MraZ is a bacterial transcriptional regulator. The site considered here combines its N-terminal segment, several strands and loops, and helices leading to its C-terminal tail.

Target sequence: MFIGEYSHSIDEKGRLSVPVKFRADLATGAVLTRGLDGCLWLYTVEEWQKIADEVSALPITQKKARSFSRFVLSGAMDLNLDKAGRINCPKYLNDYAGIKNKVVITGMHNRLEIWAEEKWSKFRDEMEKNSDEVAEELENIGF

The starting binder, a three-helix minibinder of 73 residues: SSVKAALKKLMKGMSKKERKEFKEKLAHRVMRKLQRKAEARIAKNGEDDEDTKKFRMMLRNLMRRLFELIAAD

All structures and outcomes here were computed rather than measured, and real binding may differ. Each variant was made by mutating the best binder so far, called the parent, and its mutations were kept only if it improved on that parent.

## Variant 1

Glutamate 47 to methionine changed a loop residue touching target Leu36, and arginine 65 to phenylalanine changed one against target Val134 and Leu138. Incorporating both was predicted to boost affinity, and this became the parent. Binder Met47 additionally reached target Ser67, Phe68 and Phe71, while binder Phe65 kept arginine's partners. Both mutations replaced charges beside hydrophobic surfaces, so either could explain the gain.

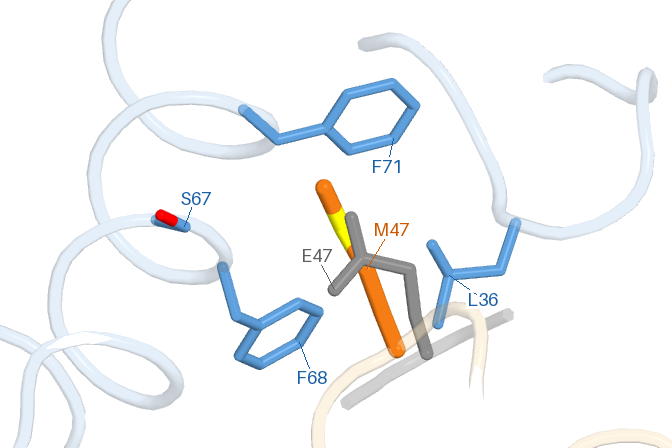
Glutamate 47 to methionine, with the old side chain gray, the new one orange, and target Leu36, Ser67, Phe68 and Phe71 blue. Each close-up shows one of several predicted models, with close polar atoms joined by dashes; the text counts only contacts that most of the models share.

## Variant 2

Arginine 60 to tyrosine came with asparagine 45 to glutamate and phenylalanine 67 to threonine. The arginine had formed salt bridges with target Asp37 and Glu113, the asparagine a backbone hydrogen bond with target Lys64, and the phenylalanine contacts with target Ile3 and Gly4. Engineered into the parent, these mutations preserved predicted binding and were not kept. Binder Tyr60 hydrogen-bonded to target Glu113 and reached Trp120 and Met127, perhaps offsetting the lost salt bridges.

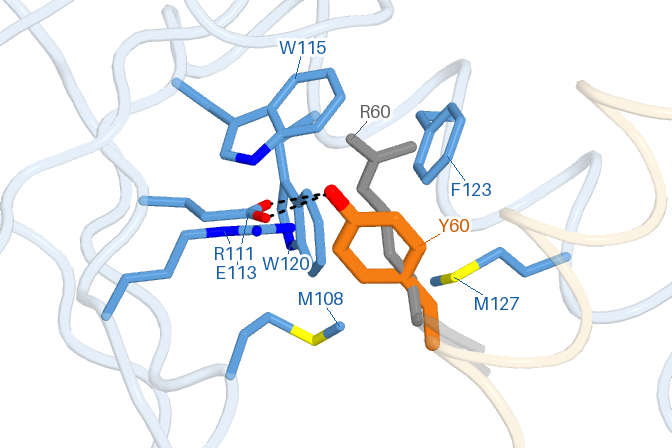
Arginine 60 to tyrosine, with target Glu113, Trp120, Phe123 and Met127.

## Variant 3

Arginine 56 to histidine replaced a salt-bridge partner of target Asp37. Phenylalanine 55 to leucine and isoleucine 70 to methionine altered residues grazing target Glu137 and Ile3. This binder was expected to bind far less avidly than the parent. Its His56 still touched target Leu36 but lost the salt bridge, a plausible cost of a shorter, mostly uncharged side chain.

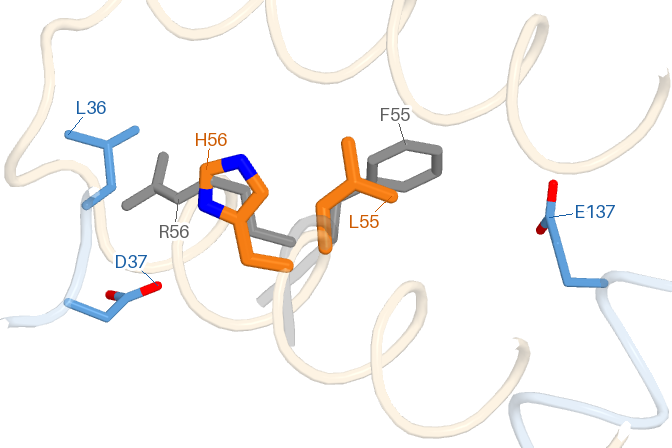
Arginine 56 to histidine and phenylalanine 55 to leucine, with target Leu36, Asp37 and Glu137.

## Variant 4

Methionine 57 to leucine changed a residue touching target Asp37 and Phe123, alongside phenylalanine 55 to tyrosine and leucine 59 to isoleucine, both at marginal contacts. The changes hurt modelled binding. Binder Tyr55 gained a hydrogen bond to target Glu137, but binder Leu57 lost target Asp37. Branched side chains may have fitted this stretch of helix less well.

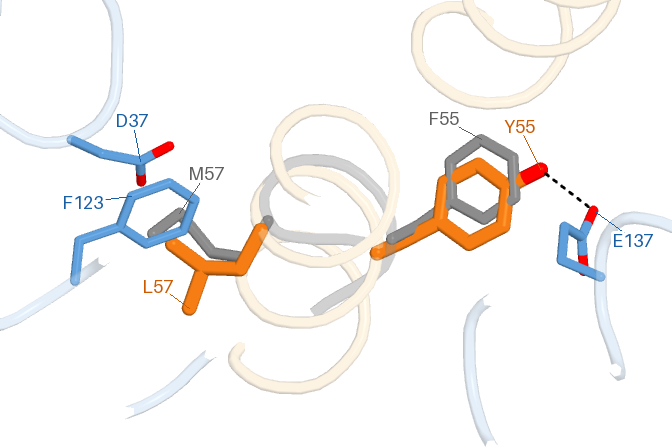
Methionine 57 to leucine and phenylalanine 55 to tyrosine, with target Asp37, Phe123 and Glu137.

## Variant 5

Arginine 60 to lysine accompanied two peripheral mutations, arginine 32 to phenylalanine and lysine 44 to methionine. Besides its salt bridges, binder Arg60 had hydrogen-bonded to the target's Leu36 backbone. When these were introduced, the computed complex was weaker. Lysine retained target Glu113 but lost Asp37 and the backbone bond, possibly because an amine cannot span partners as arginine's broad guanidinium group can.

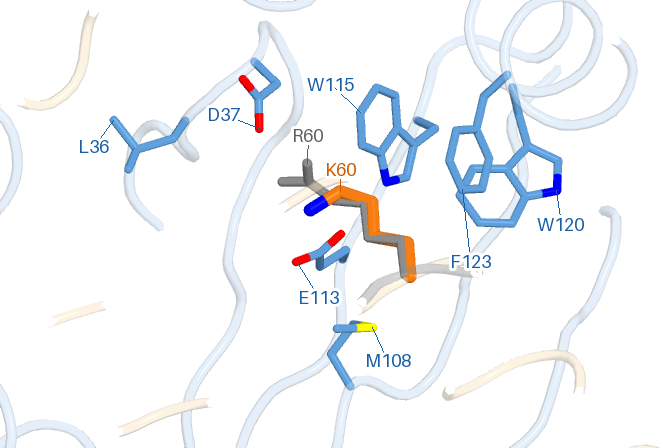
Arginine 60 to lysine, with target Leu36, Asp37, Glu113 and Trp115.

## Variant 6

Leucine 26 to arginine altered a contact with target Phe143. Histidine 28 to aspartate and glutamine 35 to asparagine altered hydrogen-bond partners of target His109, the glutamine also bonding to Met108 and Asn110. With these applied, predicted binding was enhanced, and this became the parent.

Binder Arg26 added a hydrogen bond to the backbone of target Phe143, a residue that binder Leu66 and Leu69 now touched too. Binder Asp28 added a backbone hydrogen bond to target His109, while binder Asn35 kept only its bond to that histidine. A better grip on the tail or this loop may have been responsible.

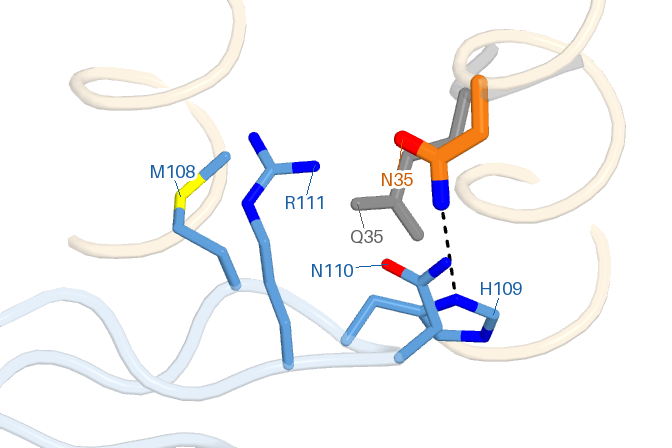
Glutamine 35 to asparagine, with target Met108, His109 and Asn110.

## Variant 7

Leucine 7 to phenylalanine, at a contact with target Phe143, joined glutamate 39 to leucine, near the like-charged target Glu54, and arginine 60 to tyrosine. Incorporating them was predicted to reduce affinity. Binder Leu39 met target Glu54, Leu58 and Phe68, but binder positions 60 and 64 lost their salt bridges. Since tyrosine had been tolerated earlier, the bulkier residue at position 7 may have contributed.

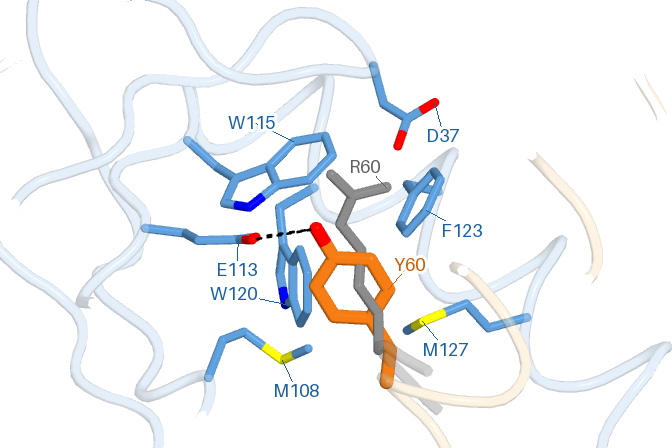
Arginine 60 to tyrosine, with target Asp37, Glu113, Trp120 and Phe123.

## Variant 8

Leucine 59 to alanine, at a residue brushing target Met108, was paired with arginine 60 to tyrosine. In the parent, the pair greatly loosened modelled binding. Binder Tyr60 lay among hydrophobic residues without the hydrogen bond to target Glu113 seen earlier. Lost polar contacts may have been compounded by alanine giving less support within the binder.

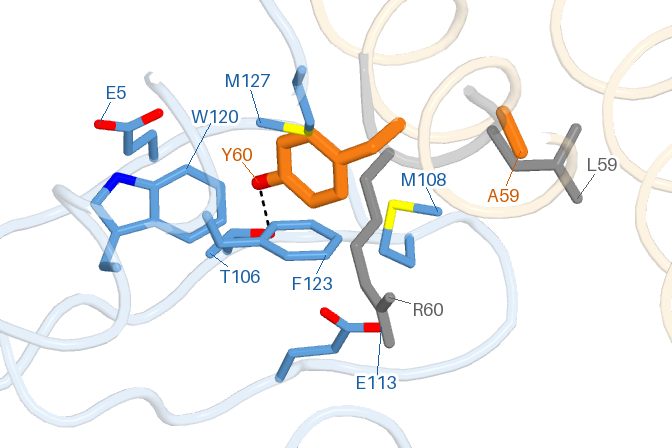
Arginine 60 to tyrosine and leucine 59 to alanine, with target Met108, Glu113 and Trp120.

## Variant 9

Glutamate 39 to leucine, beside target Glu54, returned with asparagine 45 to lysine, at a faint contact with target Lys64. This binder was expected to bind about as avidly as the parent. Its Leu39 again met target Glu54, Leu58 and Phe68, so relieving the charge repulsion apparently offered little.

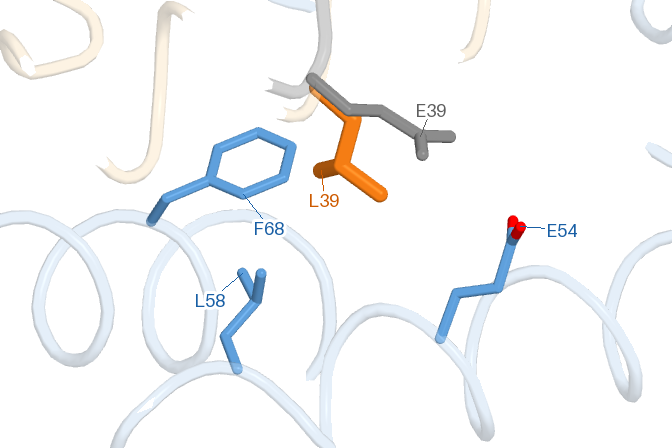
Glutamate 39 to leucine, with target Glu54, Leu58 and Phe68.

## Variant 10

Leucine 7 to phenylalanine and glutamate 24 to leucine changed residues resting against target Phe143 and Met1, respectively. The changes hurt predicted binding. Both contacts faded, as did the hydrogen bonds from binder Ser2 and Arg26 to the target's C-terminal region. The larger ring may have disturbed the tail's seating.

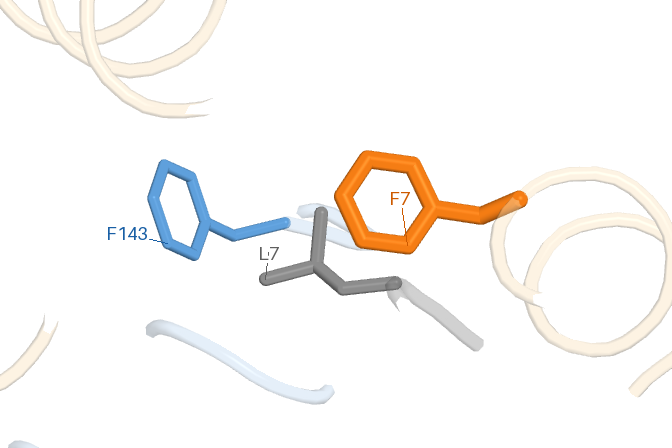
Leucine 7 to phenylalanine beside target Phe143, with the old binder superimposed on the new pose.

## Variant 11

Isoleucine 42 to alanine and methionine 57 to glutamate altered contacts with target Phe68 and Phe123, respectively. When both were introduced, the modelled complex was weaker. Those contacts persisted, but a small methyl group and a charged carboxylate were probably poorer partners for aromatic rings.

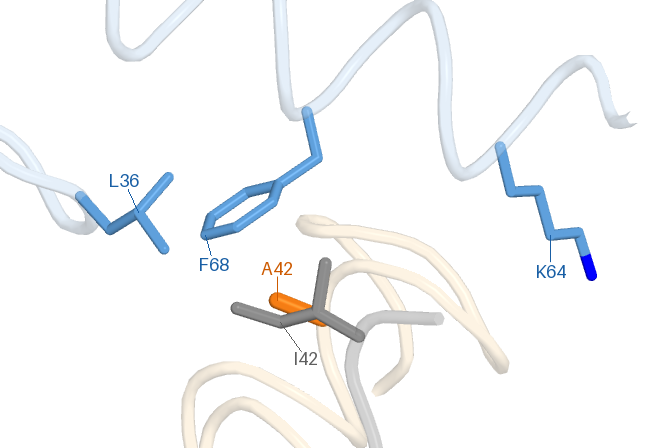
Isoleucine 42 to alanine, with target Leu36, Lys64 and Phe68.

## Variant 12

Glutamate 39 to leucine, near target Glu54, came with threonine 52 to alanine, at a position lacking stable target contact. With these applied, predicted binding was maintained. Binder Leu39 touched target Phe68 and binder Ala52 stayed clear, again suggesting little to gain at position 39.

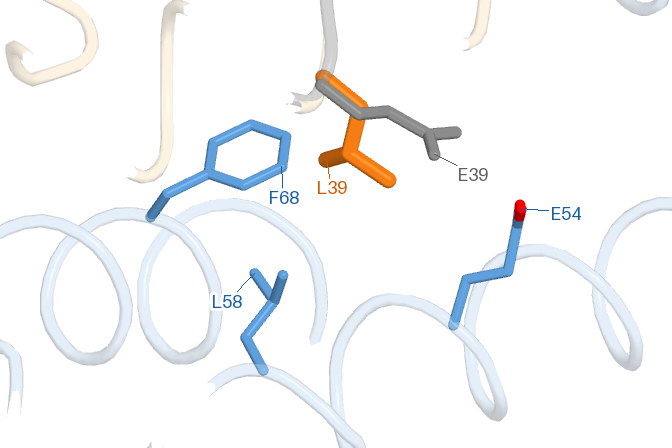
Glutamate 39 to leucine, beside target Glu54, Leu58 and Phe68.

## Variant 13

Isoleucine 42 to glutamate and methionine 47 to isoleucine changed neighbours of target Phe68. Arginine 64 to glutamine replaced a salt-bridge partner of target Glu5. Incorporating all three was predicted to lower affinity. Binder Ile47 kept methionine's partners, but Gln64 lost the salt bridge and Glu42 put a charge against target Leu36 and Phe68. Either could have been costly.

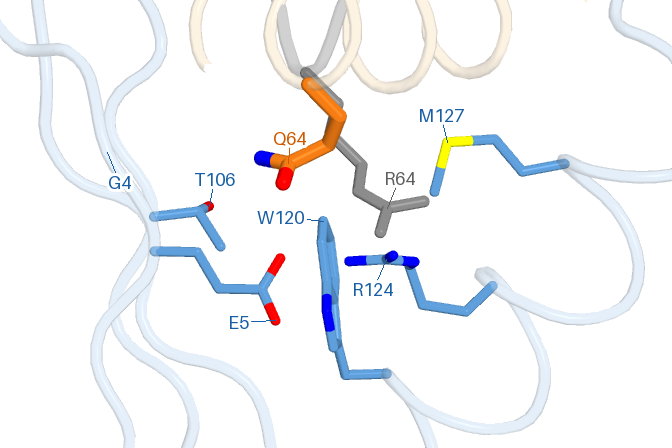
Arginine 64 to glutamine, with target Glu5, Trp120, Arg124 and Met127.

## Variant 14

Arginine 29 to tyrosine altered a residue skimming the target's tail, leucine 34 to methionine one touching target Ile141, and lysine 44 to aspartate one whose backbone bonded to target Lys64. Built into the parent, they preserved computed binding. Binder Tyr29 made no lasting contact, and Met34 shifted to target Glu137. The backbone bond survived, presumably because it needed no particular side chain.

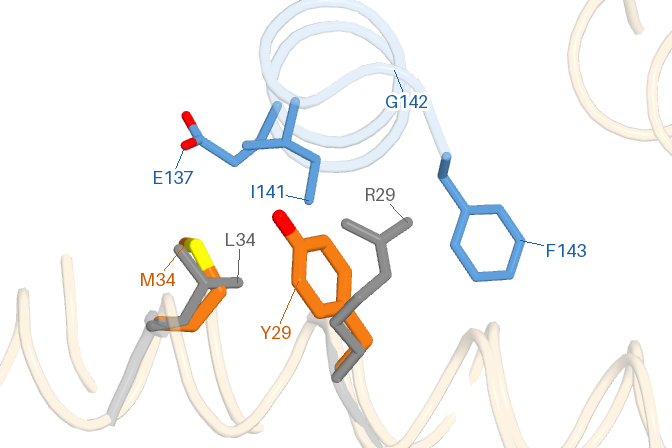
Leucine 34 to methionine and arginine 29 to tyrosine, with target Glu137, Ile141 and Phe143.

## Variant 15

Arginine 60 to tyrosine was combined with asparagine 61 to methionine, at a contact with target Met127 and Val134. This binder was expected to bind far less avidly than the parent. Its Met61 kept the same partners, while Tyr60 again made no bond to target Glu113. Leaving that carboxylate unpartnered may explain part of the loss.

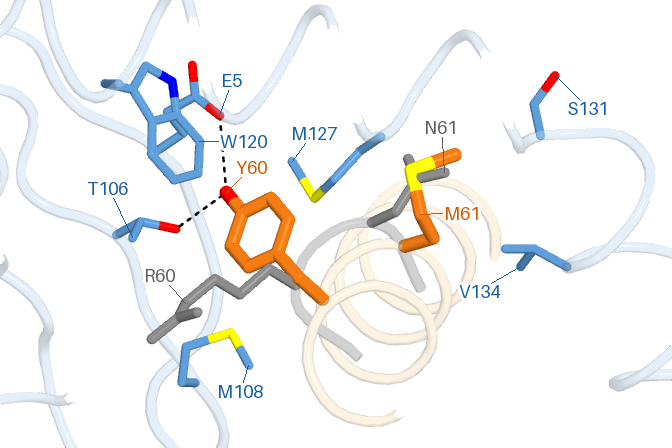
Arginine 60 to tyrosine and asparagine 61 to methionine, with target Met108, Trp120, Met127 and Val134.

## Variant 16

Aspartate 28 to leucine replaced a hydrogen-bond partner of target His109, leucine 34 to glutamate a neighbour of target Ile141, and arginine 36 to tyrosine a residue without lasting contact. With these applied, predicted binding was greatly reduced. The binder could not be placed reliably, so its contacts offered no explanation.

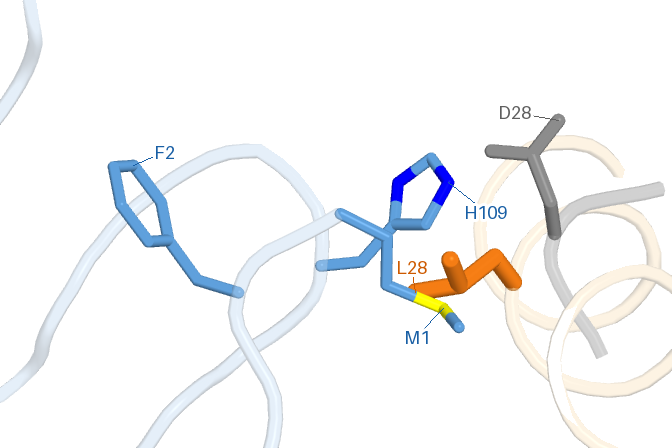
Aspartate 28 to leucine, with target Met1, Phe2 and His109 and the variant superimposed on the parent's pose.

## What the target wants

Variant 6 was the best overall, predicted to bind far better than the start and with a confidently modelled interface. It carried Met47 and Phe65 from variant 1, plus Arg26, Asp28 and Asn35.

Final sequence: SSVKAALKKLMKGMSKKERKEFKEKRADRVMRKLNRKAEARIAKNGMDDEDTKKFRMMLRNLMRFLFELIAAD

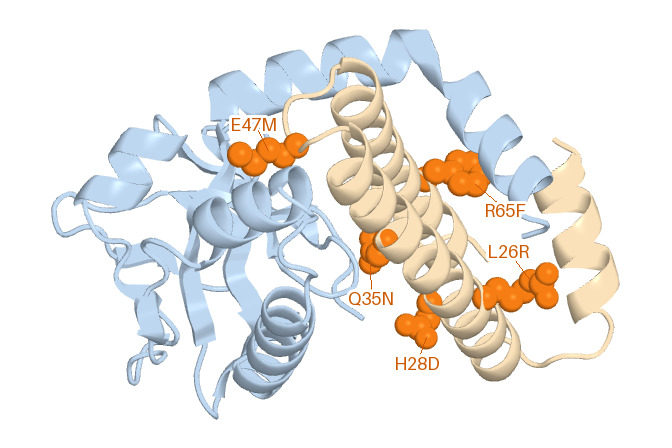
The final complex, with the target pale blue, the binder pale orange and side chains differing from the start as orange spheres.

Because mutations always came in groups, individual preferences remained inferences. The predictions favored hydrophobic binder residues on hydrophobic patches: Ile42 and Met47 by target Phe68, Met57 by target Phe123, and Phe65 by target Val134 and Leu138. They favored binder arginines at 56, 60 and 64, facing the target's acidic Asp37, Glu113 and Glu5. They also favored short hydrogen-bonding side chains at binder positions 28 and 35 for target His109, and binder Leu7 and Arg26 around target Phe143.

The predictions argued against giving up those salt bridges, particularly when target Glu113 was left without a polar partner, and against enlarging binder position 7 or placing carboxylates on the aromatic patches. Extra contact alone, as at binder position 39, brought no predicted gain.